The target is a bacterial SpoVT-AbrB domain-containing protein, and the binder is a nanobody; each chain is numbered sequentially from its first residue.

Target: MTSLPSKYMEYFAGTGPKEGSLAVDPGWFQLWAPDEIVGLNESYKVSEYAVGFVGFGSSGGGEMLAFDQLARVFMLPFVGMSPQYARLVAESWDEFVAKIEK

Starting nanobody: QVQLVESGGGLVQAGDSLRLSCAASGLTFSRYAFGWFRQAPGREREFVASILASGRTYYGTDSVKGRFAISRDNAKNTMYLQMNSLKPEDTAVYYCAADVMDRGTSGELYWGQGTQVTVSS

In silico complex, binder last:
Amino acid sequence: MTSLPSKYMEYFAGTGPKEGSLAVDPGWFQLWAPDEIVGLNESYKVSEYAVGFVGFGSSGGGEMLAFDQLARVFMLPFVGMSPQYARLVAESWDEFVAKIEK
Amino acid sequence: QVQLVESGGGLVQAGDSLRLSCAASGLTFSRYAFGWFRQAPGREREFVASILASGRTYYGTDSVKGRFAISRDNAKNTMYLQMNSLKPEDTAVYYCAADVMDRGTSGELYWGQGTQVTVSS
């Protein structure tokens, strides 16, 4: 199981936004609290449908935000979830945060 | 209460076209992603296509890609699946599904009751 990056945990514990606009696709983000991550990944069956990914949030429009095994940030559709549809959003958590608008 | 109702199924010949409809109620249609799945007897339910609120689409197997087209009409609260060049292997019950806005609370899709498509050779 891919683990959450320590920088995600630090970000969520801080004062930065947990929901907002992104300068890139998918355009919006909603973060899941670290204590919700296991349960939500189980409910969406992420380890079954998208091997190698851990979901951590959503776009509000039908995309899951997820880390791969290298802690890169991807988006995947909730309906029809599969690694073949994964699209890169950011090369790292820090790059993702840099794409958050004001 | 969310309701999804499929229609447009039937018996057709190989090579024919059909258009399936999924009428949705009990939700703000334009905010949600929708999709089609199908299940043939004795087989697992298979992903066919999805369309997100943004209009982005995804298609399952290569065998449906290029033959099937998913679309949505937000004014009519309806999603469509245009199925062209139908083959006997497309015979299945077709279900529409929705990803509702309560992300992170349920993790499950809402499902319609299905519509039968039968393609004879």
């Amino acid at each position: 199981m891919t683990s959450l990056p320590s920088k995600y945990m630090e970000y969520f514990a801080g004062t930065g936004p947990k929901e907002g606009s992104l300068a890139v696709d998918p355009g919006w983000f909603q973060l899941w609290a670290p204590d919700e991550i296991v349960g939500l990944n189980e409910s969406y069956k992420v380890s079954e449908y998208a091997v190698g990914f851990v979901g951590f949030g959503s776009s509000g429009g039908g995309e899951m935000l997820a880390f791969d095994q290298l802690a890169r940030v991807f988006m995947l559709p909730f309906v029809g979830m599969s690694p073949q549809y994964a699209r890169l959003v950011a090369e790292s958590w820090d790059e993702f945060v840099a794409k958050i608008e004001k | 209460q969310v309701q999804l109702v499929e229609s447009g199924g039937g018996l057709v010949q190989a090579g024919d076209s059909l258009r399936l409809s999924c009428a949705a109620s009990g939700l703000t249609f334009s905010r949600y992603a929708f999709g089609w799945f199908r299940q043939a007897p004795g087989r697992e339910r298979e992903f066919v296509a999805s369309i997100l609120a943004s209009g982005r689409t995804y298609y399952g197997t290569d065998s449906v890609k290029g033959r099937f087209a998913i679309s949505r009409d937000n004014a009519k609260n309806t999603m469509y699946l245009q199925m062209n060049s139908l083959k006997p292997e497309d015979t299945a019950v077709y279900y529409c599904a929705a990803d509702v806005m309560d992300r992170g609370t349920s993790g499950e899709l809402y499902w319609g009751q299905g519509t039968q498509v039968t393609v004879s050779s």

Both the complexes and the effects on binding described here are computed from modeled structures, and none has been tested in the lab.

The first variant carries two replacements in the nanobody, phenylalanine 34 to isoleucine and tyrosine 59 to phenylalanine. In the parent, meaning the best design so far, Phe34 sits in CDR1 and makes only light contact with the target's Val79, while Tyr59, in CDR2, makes a backbone hydrogen bond to the target's Tyr85. The predicted effect is negative, and the parent stays. Phe59 keeps the backbone hydrogen bond, but Ile34 has no lasting contact with the target. Losing the aromatic ring at 34 may contribute, though the pair doesn't separate the two effects.

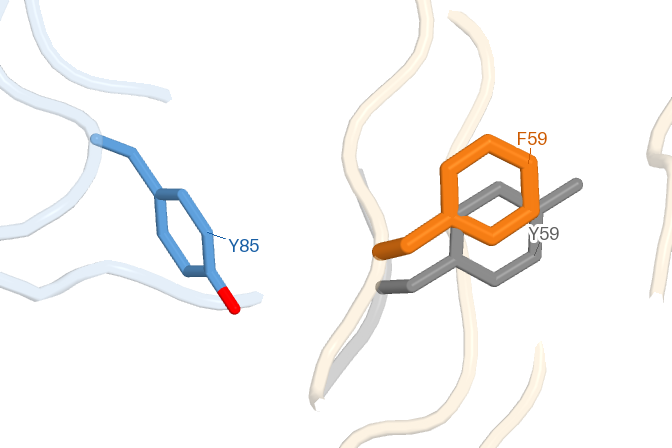
Tyrosine 59 to phenylalanine, with the old side chain in gray, the new one in orange and the target's Tyr85 in blue. Dashes in these pictures mark polar contacts in a single prediction; the text counts only contacts that most of the models share.

The next variant combines serine 54 to asparagine in CDR2 with arginine 103 to tyrosine in CDR3. Ser54 lightly touches the target's Glu63, and Arg103 brushes its Gln30, Ser58 and Gly60. The predicted effect is neutral, so the parent is kept. Asn54 holds no steady contact, Tyr103 lightly meets the target's Trp32, and the nanobody's Asp99 gains a hydrogen bond to the target's Tyr44. Weak contacts are mostly exchanged for others, which may be why little changes.

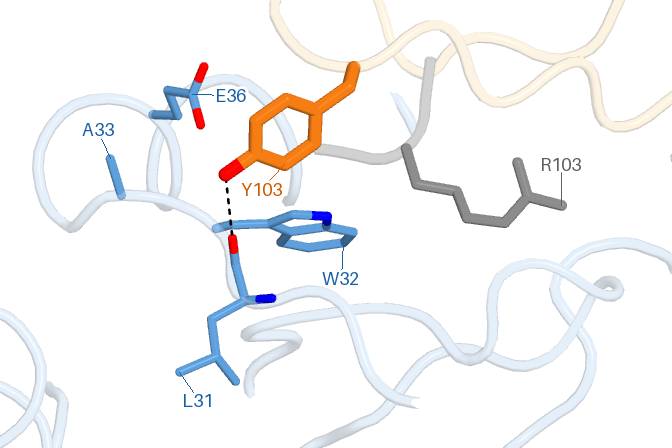
Arginine 103 to tyrosine, with the old binder laid onto the new pose and the target's Leu31, Trp32, Ala33 and Glu36 shown.

Glycine 104 to isoleucine is a single replacement in CDR3. Gly104 has slight contact with the target's Trp32, Leu40 and Tyr44. By the model, this variant is about as likely to bind as the parent, which remains in place. Ile104 finds no stable partner on the target, so its added greasy bulk probably contributes little.

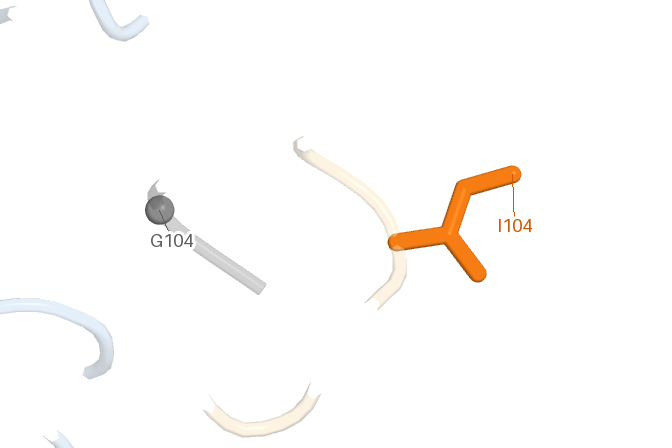
Glycine 104 to isoleucine, with the old binder laid onto the new pose and no target residue close enough to be drawn.

Another pair joins alanine 33 to methionine in CDR1 with glycine 107 to tryptophan in CDR3. Ala33 lies lightly against the target's Gly61, Gly62 and Val79; Gly107 does the same with its Ser43 and Tyr44. This variant is less likely to bind, by the model, and the parent is unchanged. The new complex can't be placed reliably, so its contacts aren't known. Both new side chains are much larger than the old ones, and crowding is a plausible cause.

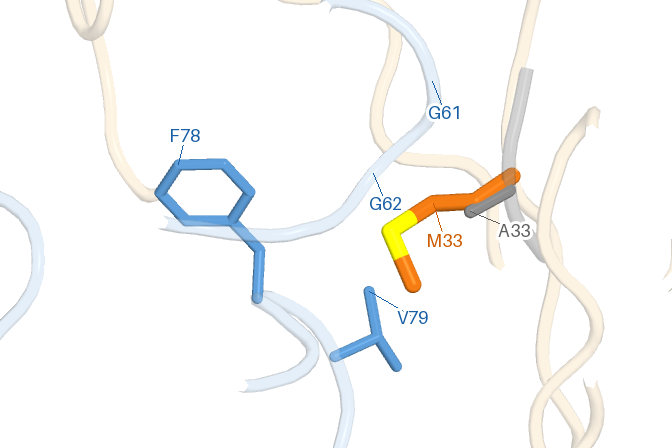
Alanine 33 to methionine, near the target's Gly61, Gly62, Phe78 and Val79.

Serine 54 to asparagine returns, this time with leucine 109 to threonine in CDR3. Ser54 still only grazes the target's Glu63, whereas Leu109 rests against its Val79. The predicted effect is negative, and the parent stays. No dependable pose shows what the new residues touch. Threonine is smaller and more polar than leucine, so weaker greasy contact at 109 may matter, but the replacements aren't separated.

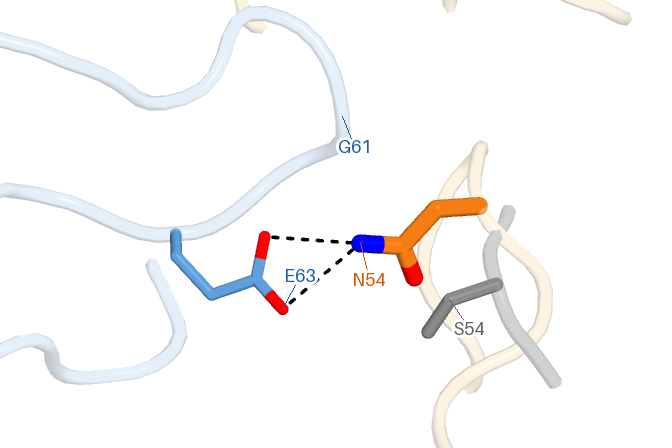
Serine 54 to asparagine, near the target's Gly61 and Glu63.

Here serine 54 to asparagine is paired with tyrosine 58 to glutamate, also in CDR2. Ser54 has its light contact with the target's Glu63, and Tyr58 lays its ring against the target's Pro77 and Tyr85. The predicted effect is strongly negative, and the parent is retained. The model settles on no trustworthy arrangement. A charged glutamate can't replace the aromatic surface of tyrosine, a likely part of the loss, although both replacements are present.

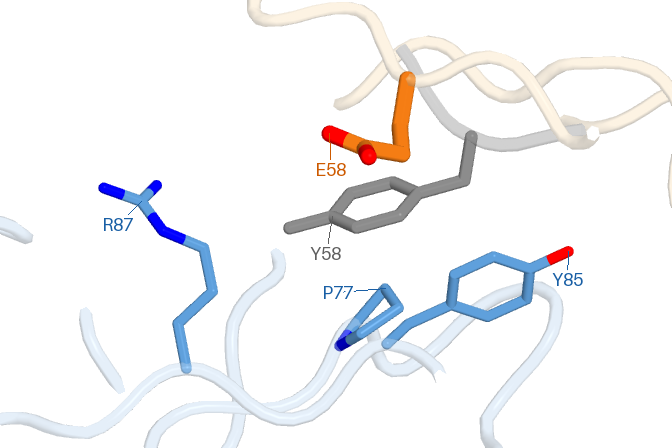
Tyrosine 58 to glutamate, near the target's Pro77, Tyr85 and Arg87.

Serine 50 to glutamate stands alone. In CDR2 of the parent, the side chain of Ser50 hydrogen-bonds to the backbone of the target's Val79 and also lies against that residue. The variant is much less likely to bind, by the model, and the parent is kept. Its pose is too uncertain to read new contacts. Glutamate brings a negative charge to a spot beside a greasy valine, which probably suits it poorly.

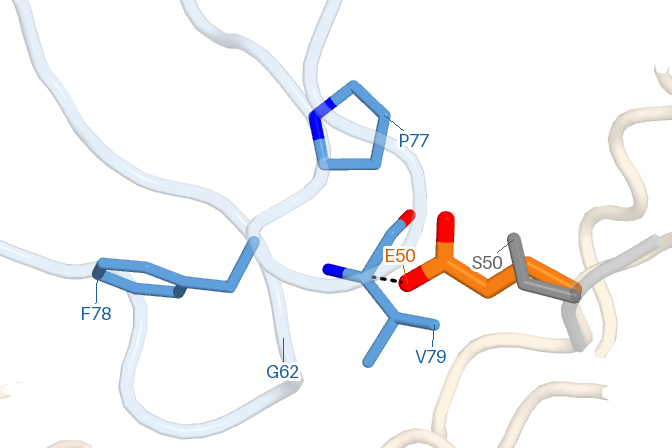
Serine 50 to glutamate, near the target's Gly62, Pro77, Phe78 and Val79.

The same position appears again as serine 50 to asparagine, together with glycine 107 to alanine in CDR3. Ser50 has the Val79 contacts just described, and Gly107 lightly touches the target's Ser43 and Tyr44. The predicted effect is close to nil, and the parent stays. Asn50 keeps both the hydrogen bond to the Val79 backbone and the packing, while Ala107 sits more firmly against Ser43 and Tyr44. Asparagine is polar but uncharged, which may be why it is tolerated here.

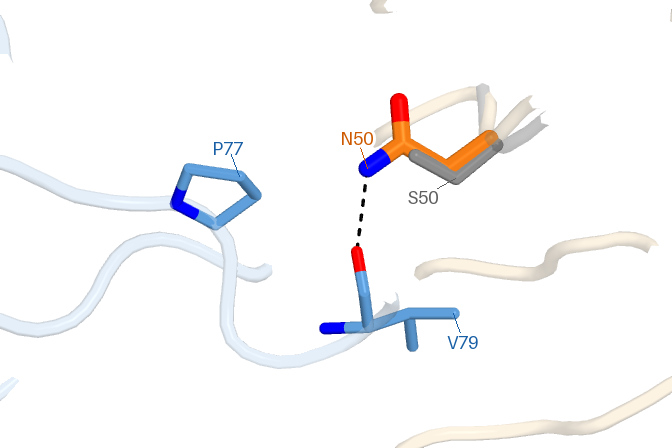
Serine 50 to asparagine, near the target's Pro77 and Val79.

This variant pairs alanine 33 to serine in CDR1 with leucine 109 to isoleucine in CDR3. Ala33 touches the target's Gly61, Gly62 and Val79 lightly, and Leu109 packs against Val79. The predicted effect is positive, and the variant becomes the new parent. Ser33 keeps the same light contacts, while Ile109 has no steady one. The gains lie elsewhere in the nanobody: Leu52 reaches the target's Pro77, Ser54 forms a backbone hydrogen bond with its Gly61, and Asp99 hydrogen-bonds to its Tyr44. A small shift in how the nanobody sits could account for this, but neither replacement can be given the credit.

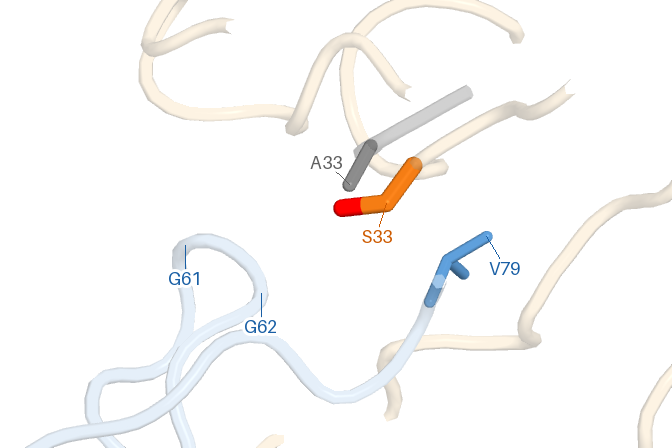
Alanine 33 to serine, near the target's Gly61, Gly62 and Val79.

Arginine 56 to tyrosine changes a charged CDR2 residue. Arg56 forms salt bridges with the target's Asp25 and Glu63, though it also lies near the like-charged Arg87. The variant is less likely to bind, by the model, and the parent stays. Tyr56 packs against Arg87, and the nanobody's Gly60 gains a backbone hydrogen bond to Tyr85, but Leu52 loses Pro77 and Ser54 loses its hydrogen bond with Gly61. Tyrosine carries no positive charge to pair with the target's acidic residues, the likeliest reason for the drop.

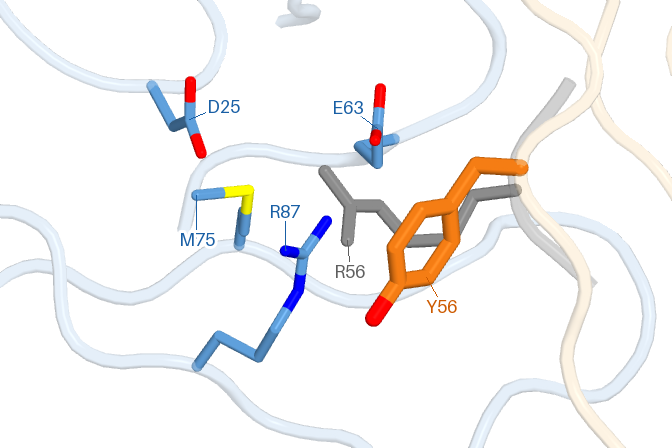
Arginine 56 to tyrosine, near the target's Asp25, Glu63, Met75 and Arg87.

Two neighbors in CDR3 change together: threonine 105 to glycine and serine 106 to histidine. Thr105 only skims the target's Leu40, and Ser106 has no steady contact. The predicted effect is strongly positive, and this variant becomes the parent. His106 hydrogen-bonds to the target's Glu36 and packs on Glu36 and Leu40, while Gly105 makes a backbone hydrogen bond to Trp32. Nearby, Gly107 exchanges a backbone hydrogen bond to Ser43 for one to Tyr44, and Glu108 adds another to Tyr44. Histidine offers both a polar group and a ring to this patch, which probably helps, but the share due to glycine is unknown.

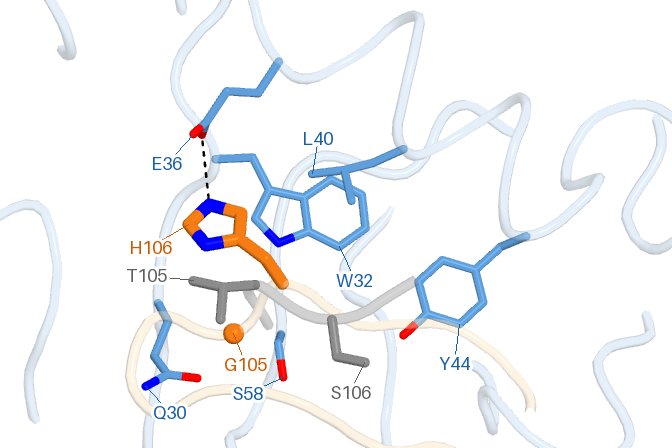
Threonine 105 to glycine and serine 106 to histidine, near the target's Gln30, Trp32, Glu36, Leu40, Tyr44 and Ser58.

Serine 54 to asparagine is now tried alone. In this parent, Ser54 packs on the target's Gly61 and shares a backbone hydrogen bond with it. The predicted effect is negative, so the parent stays. Asn54 keeps both contacts and even adds a hydrogen bond to Glu63. Yet His106 loses its contacts with Glu36, and Glu108 its hydrogen bond to Tyr44. The local gain apparently doesn't make up for those losses in CDR3.

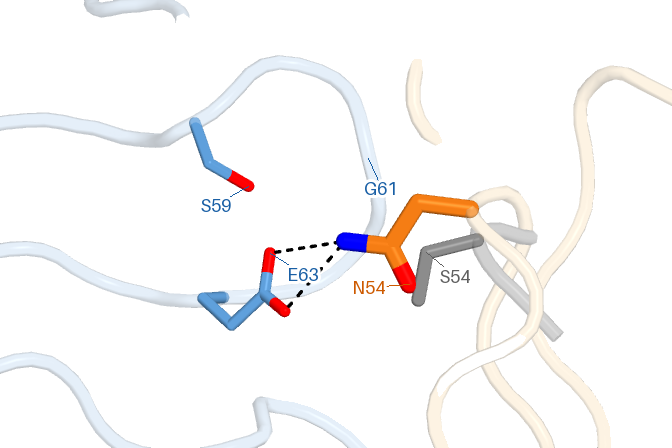
Serine 54 to asparagine, near the target's Ser59, Gly61 and Glu63.

The next CDR2 pair is serine 54 to aspartate and tyrosine 58 to tryptophan. Ser54 has its Gly61 contacts, and Tyr58 packs on the target's Pro77 and Tyr85. The variant is far less likely to bind, by the model, and the parent is kept. No reliable pose emerges. Aspartate near the target's Glu63 could introduce repulsion between like charges, but the contribution of tryptophan remains unclear.

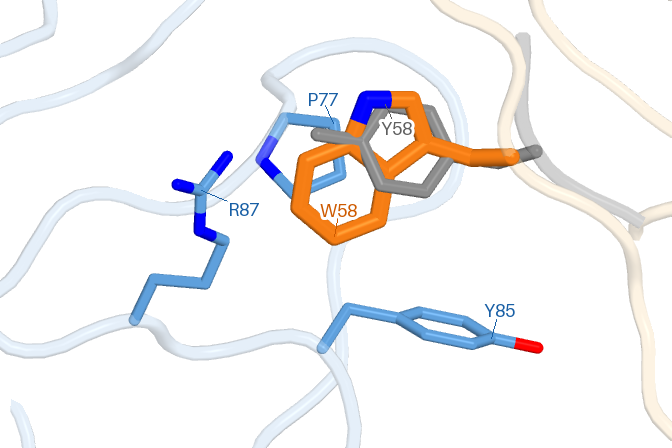
Tyrosine 58 to tryptophan, near the target's Pro77, Tyr85 and Arg87.

Methionine 101 to glutamine is a single replacement in CDR3. Met101 packs on the target's Ser58 and Phe78. The predicted effect is positive, and the variant becomes the parent. Gln101 still lies against Phe78 and now hydrogen-bonds to Tyr44 and Ser58. A polar side chain probably suits these hydroxyl-bearing residues better than methionine does.

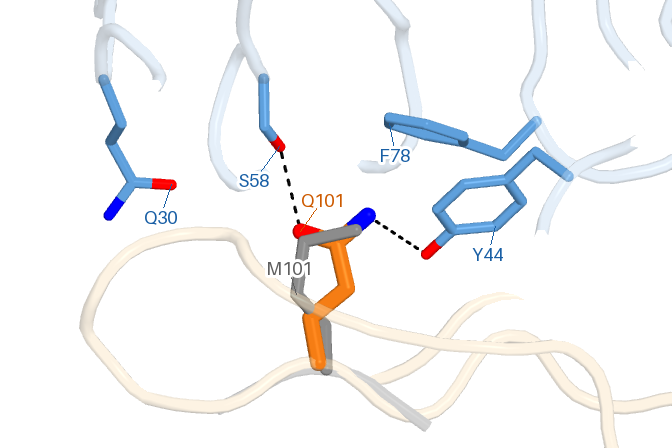
Methionine 101 to glutamine, near the target's Gln30, Tyr44, Ser58 and Phe78.

Two prolines enter CDR3 in glutamine 101 to proline and glycine 104 to proline. Gln101 has the contacts just gained, and Gly104 lightly touches the target's Gln30. The predicted effect is negative, and the parent stays. Pro101 only grazes Tyr44, and Pro104 has no steady contact. Gly107 gains a backbone hydrogen bond to Ser43, but Arg103 loses its own to Gln30, and His106 loses its contacts with Glu36. Proline's side chain can't hydrogen-bond as glutamine's does, which likely accounts for part of the loss.

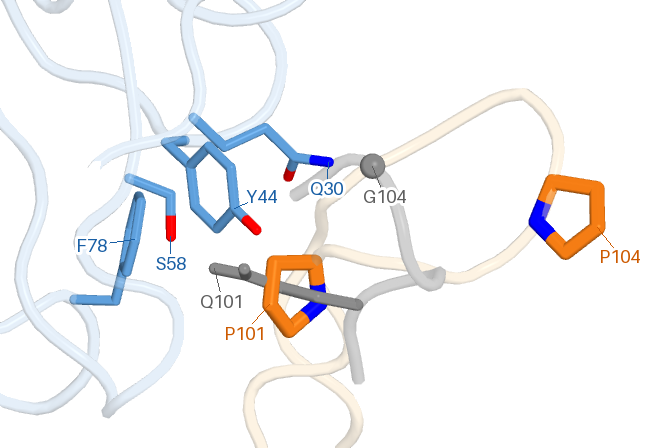
Glutamine 101 to proline and glycine 104 to proline, near the target's Gln30, Tyr44, Ser58 and Phe78.

Leucine 52 to isoleucine and tyrosine 58 to serine alter CDR2 together. Leu52 packs on the target's Gly62, Glu63 and Pro77, and Tyr58 on its Pro77 and Tyr85. This variant is much less likely to bind, by the model, so the parent remains. Ile52 keeps Gly62 and Glu63, Ser58 keeps only Tyr85, and neither reaches Pro77. Ser54 also loses its contacts with Gly61. Serine is small and has no ring, so lost surface at 58 is a probable factor, with the share due to isoleucine unresolved.

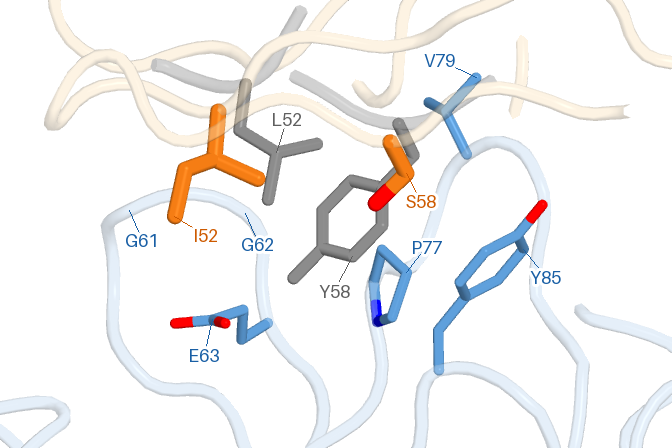
Leucine 52 to isoleucine and tyrosine 58 to serine, near the target's Gly61, Gly62, Glu63, Pro77, Val79 and Tyr85.

Alanine 53 to glycine trims one small CDR2 side chain. Ala53 packs on the target's Gly61 and shares a backbone hydrogen bond with it. The predicted effect is negligible, and the parent is kept. Gly53 retains the hydrogen bond but not the packing, so the lost methyl group seems to matter little.

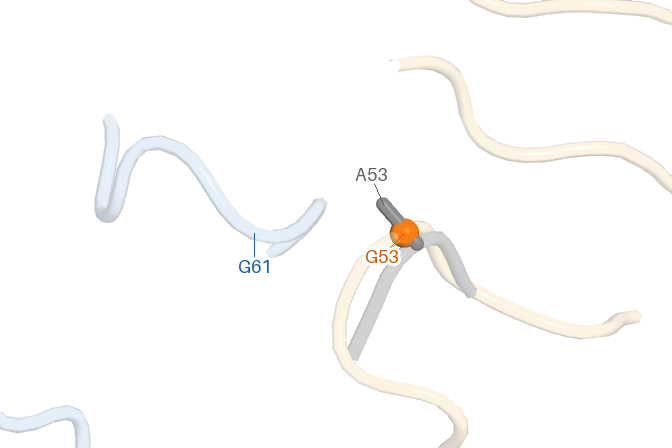
Alanine 53 to glycine, near the target's Gly61.

The best design overall is the parent from the methionine 101 to glutamine replacement, which also carries Ser33, Gly105, His106 and Ile109. By the model, it is far more likely to bind than the starting nanobody.

Final nanobody: QVQLVESGGGLVQAGDSLRLSCAASGLTFSRYSFGWFRQAPGREREFVASILASGRTYYGTDSVKGRFAISRDNAKNTMYLQMNSLKPEDTAVYYCAADVQDRGGHGEIYWGQGTQVTVSS

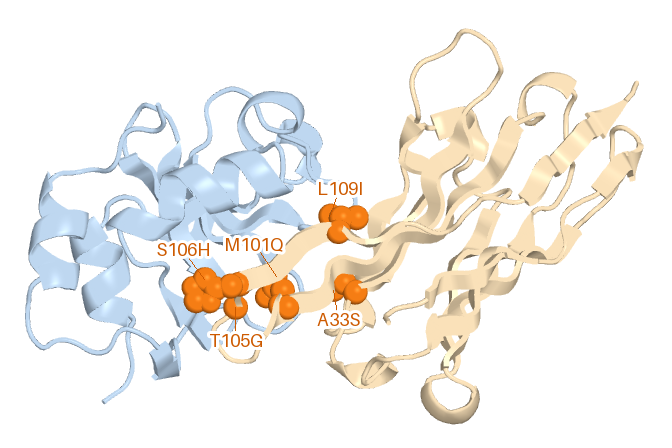
The whole final complex, with the target in pale blue, the binder in pale orange and the side chains that differ from the start as orange spheres.

For this target, the predictions favor a nanobody that uses CDR2 and CDR3 together. In CDR2, position 50 wants a small or modest uncharged polar side chain beside the target's Val79, and glutamate is best avoided. Position 56 favors arginine, facing the acidic Asp25. Tyrosine is the safest choice at 58, against Pro77 and Tyr85: glutamate, tryptophan and serine all accompany large predicted losses, though always alongside another replacement. Serine at 54 is preferred in the improved design, while 53 accepts alanine or glycine.

In CDR3, glutamine at 101 suits Tyr44, Ser58 and Phe78. Histidine at 106 suits Glu36 and Leu40, with glycine at 105 tested only as its partner. Isoleucine at 109 comes with a gain and threonine with a loss, but neither is isolated. Small residues look safer than bulky ones at 33 and 107, again from paired changes. Prolines at 101 and 104 are best avoided as a pair. Across the interface, a new contact is worth having only if it leaves the rest in place, as asparagine 54 shows.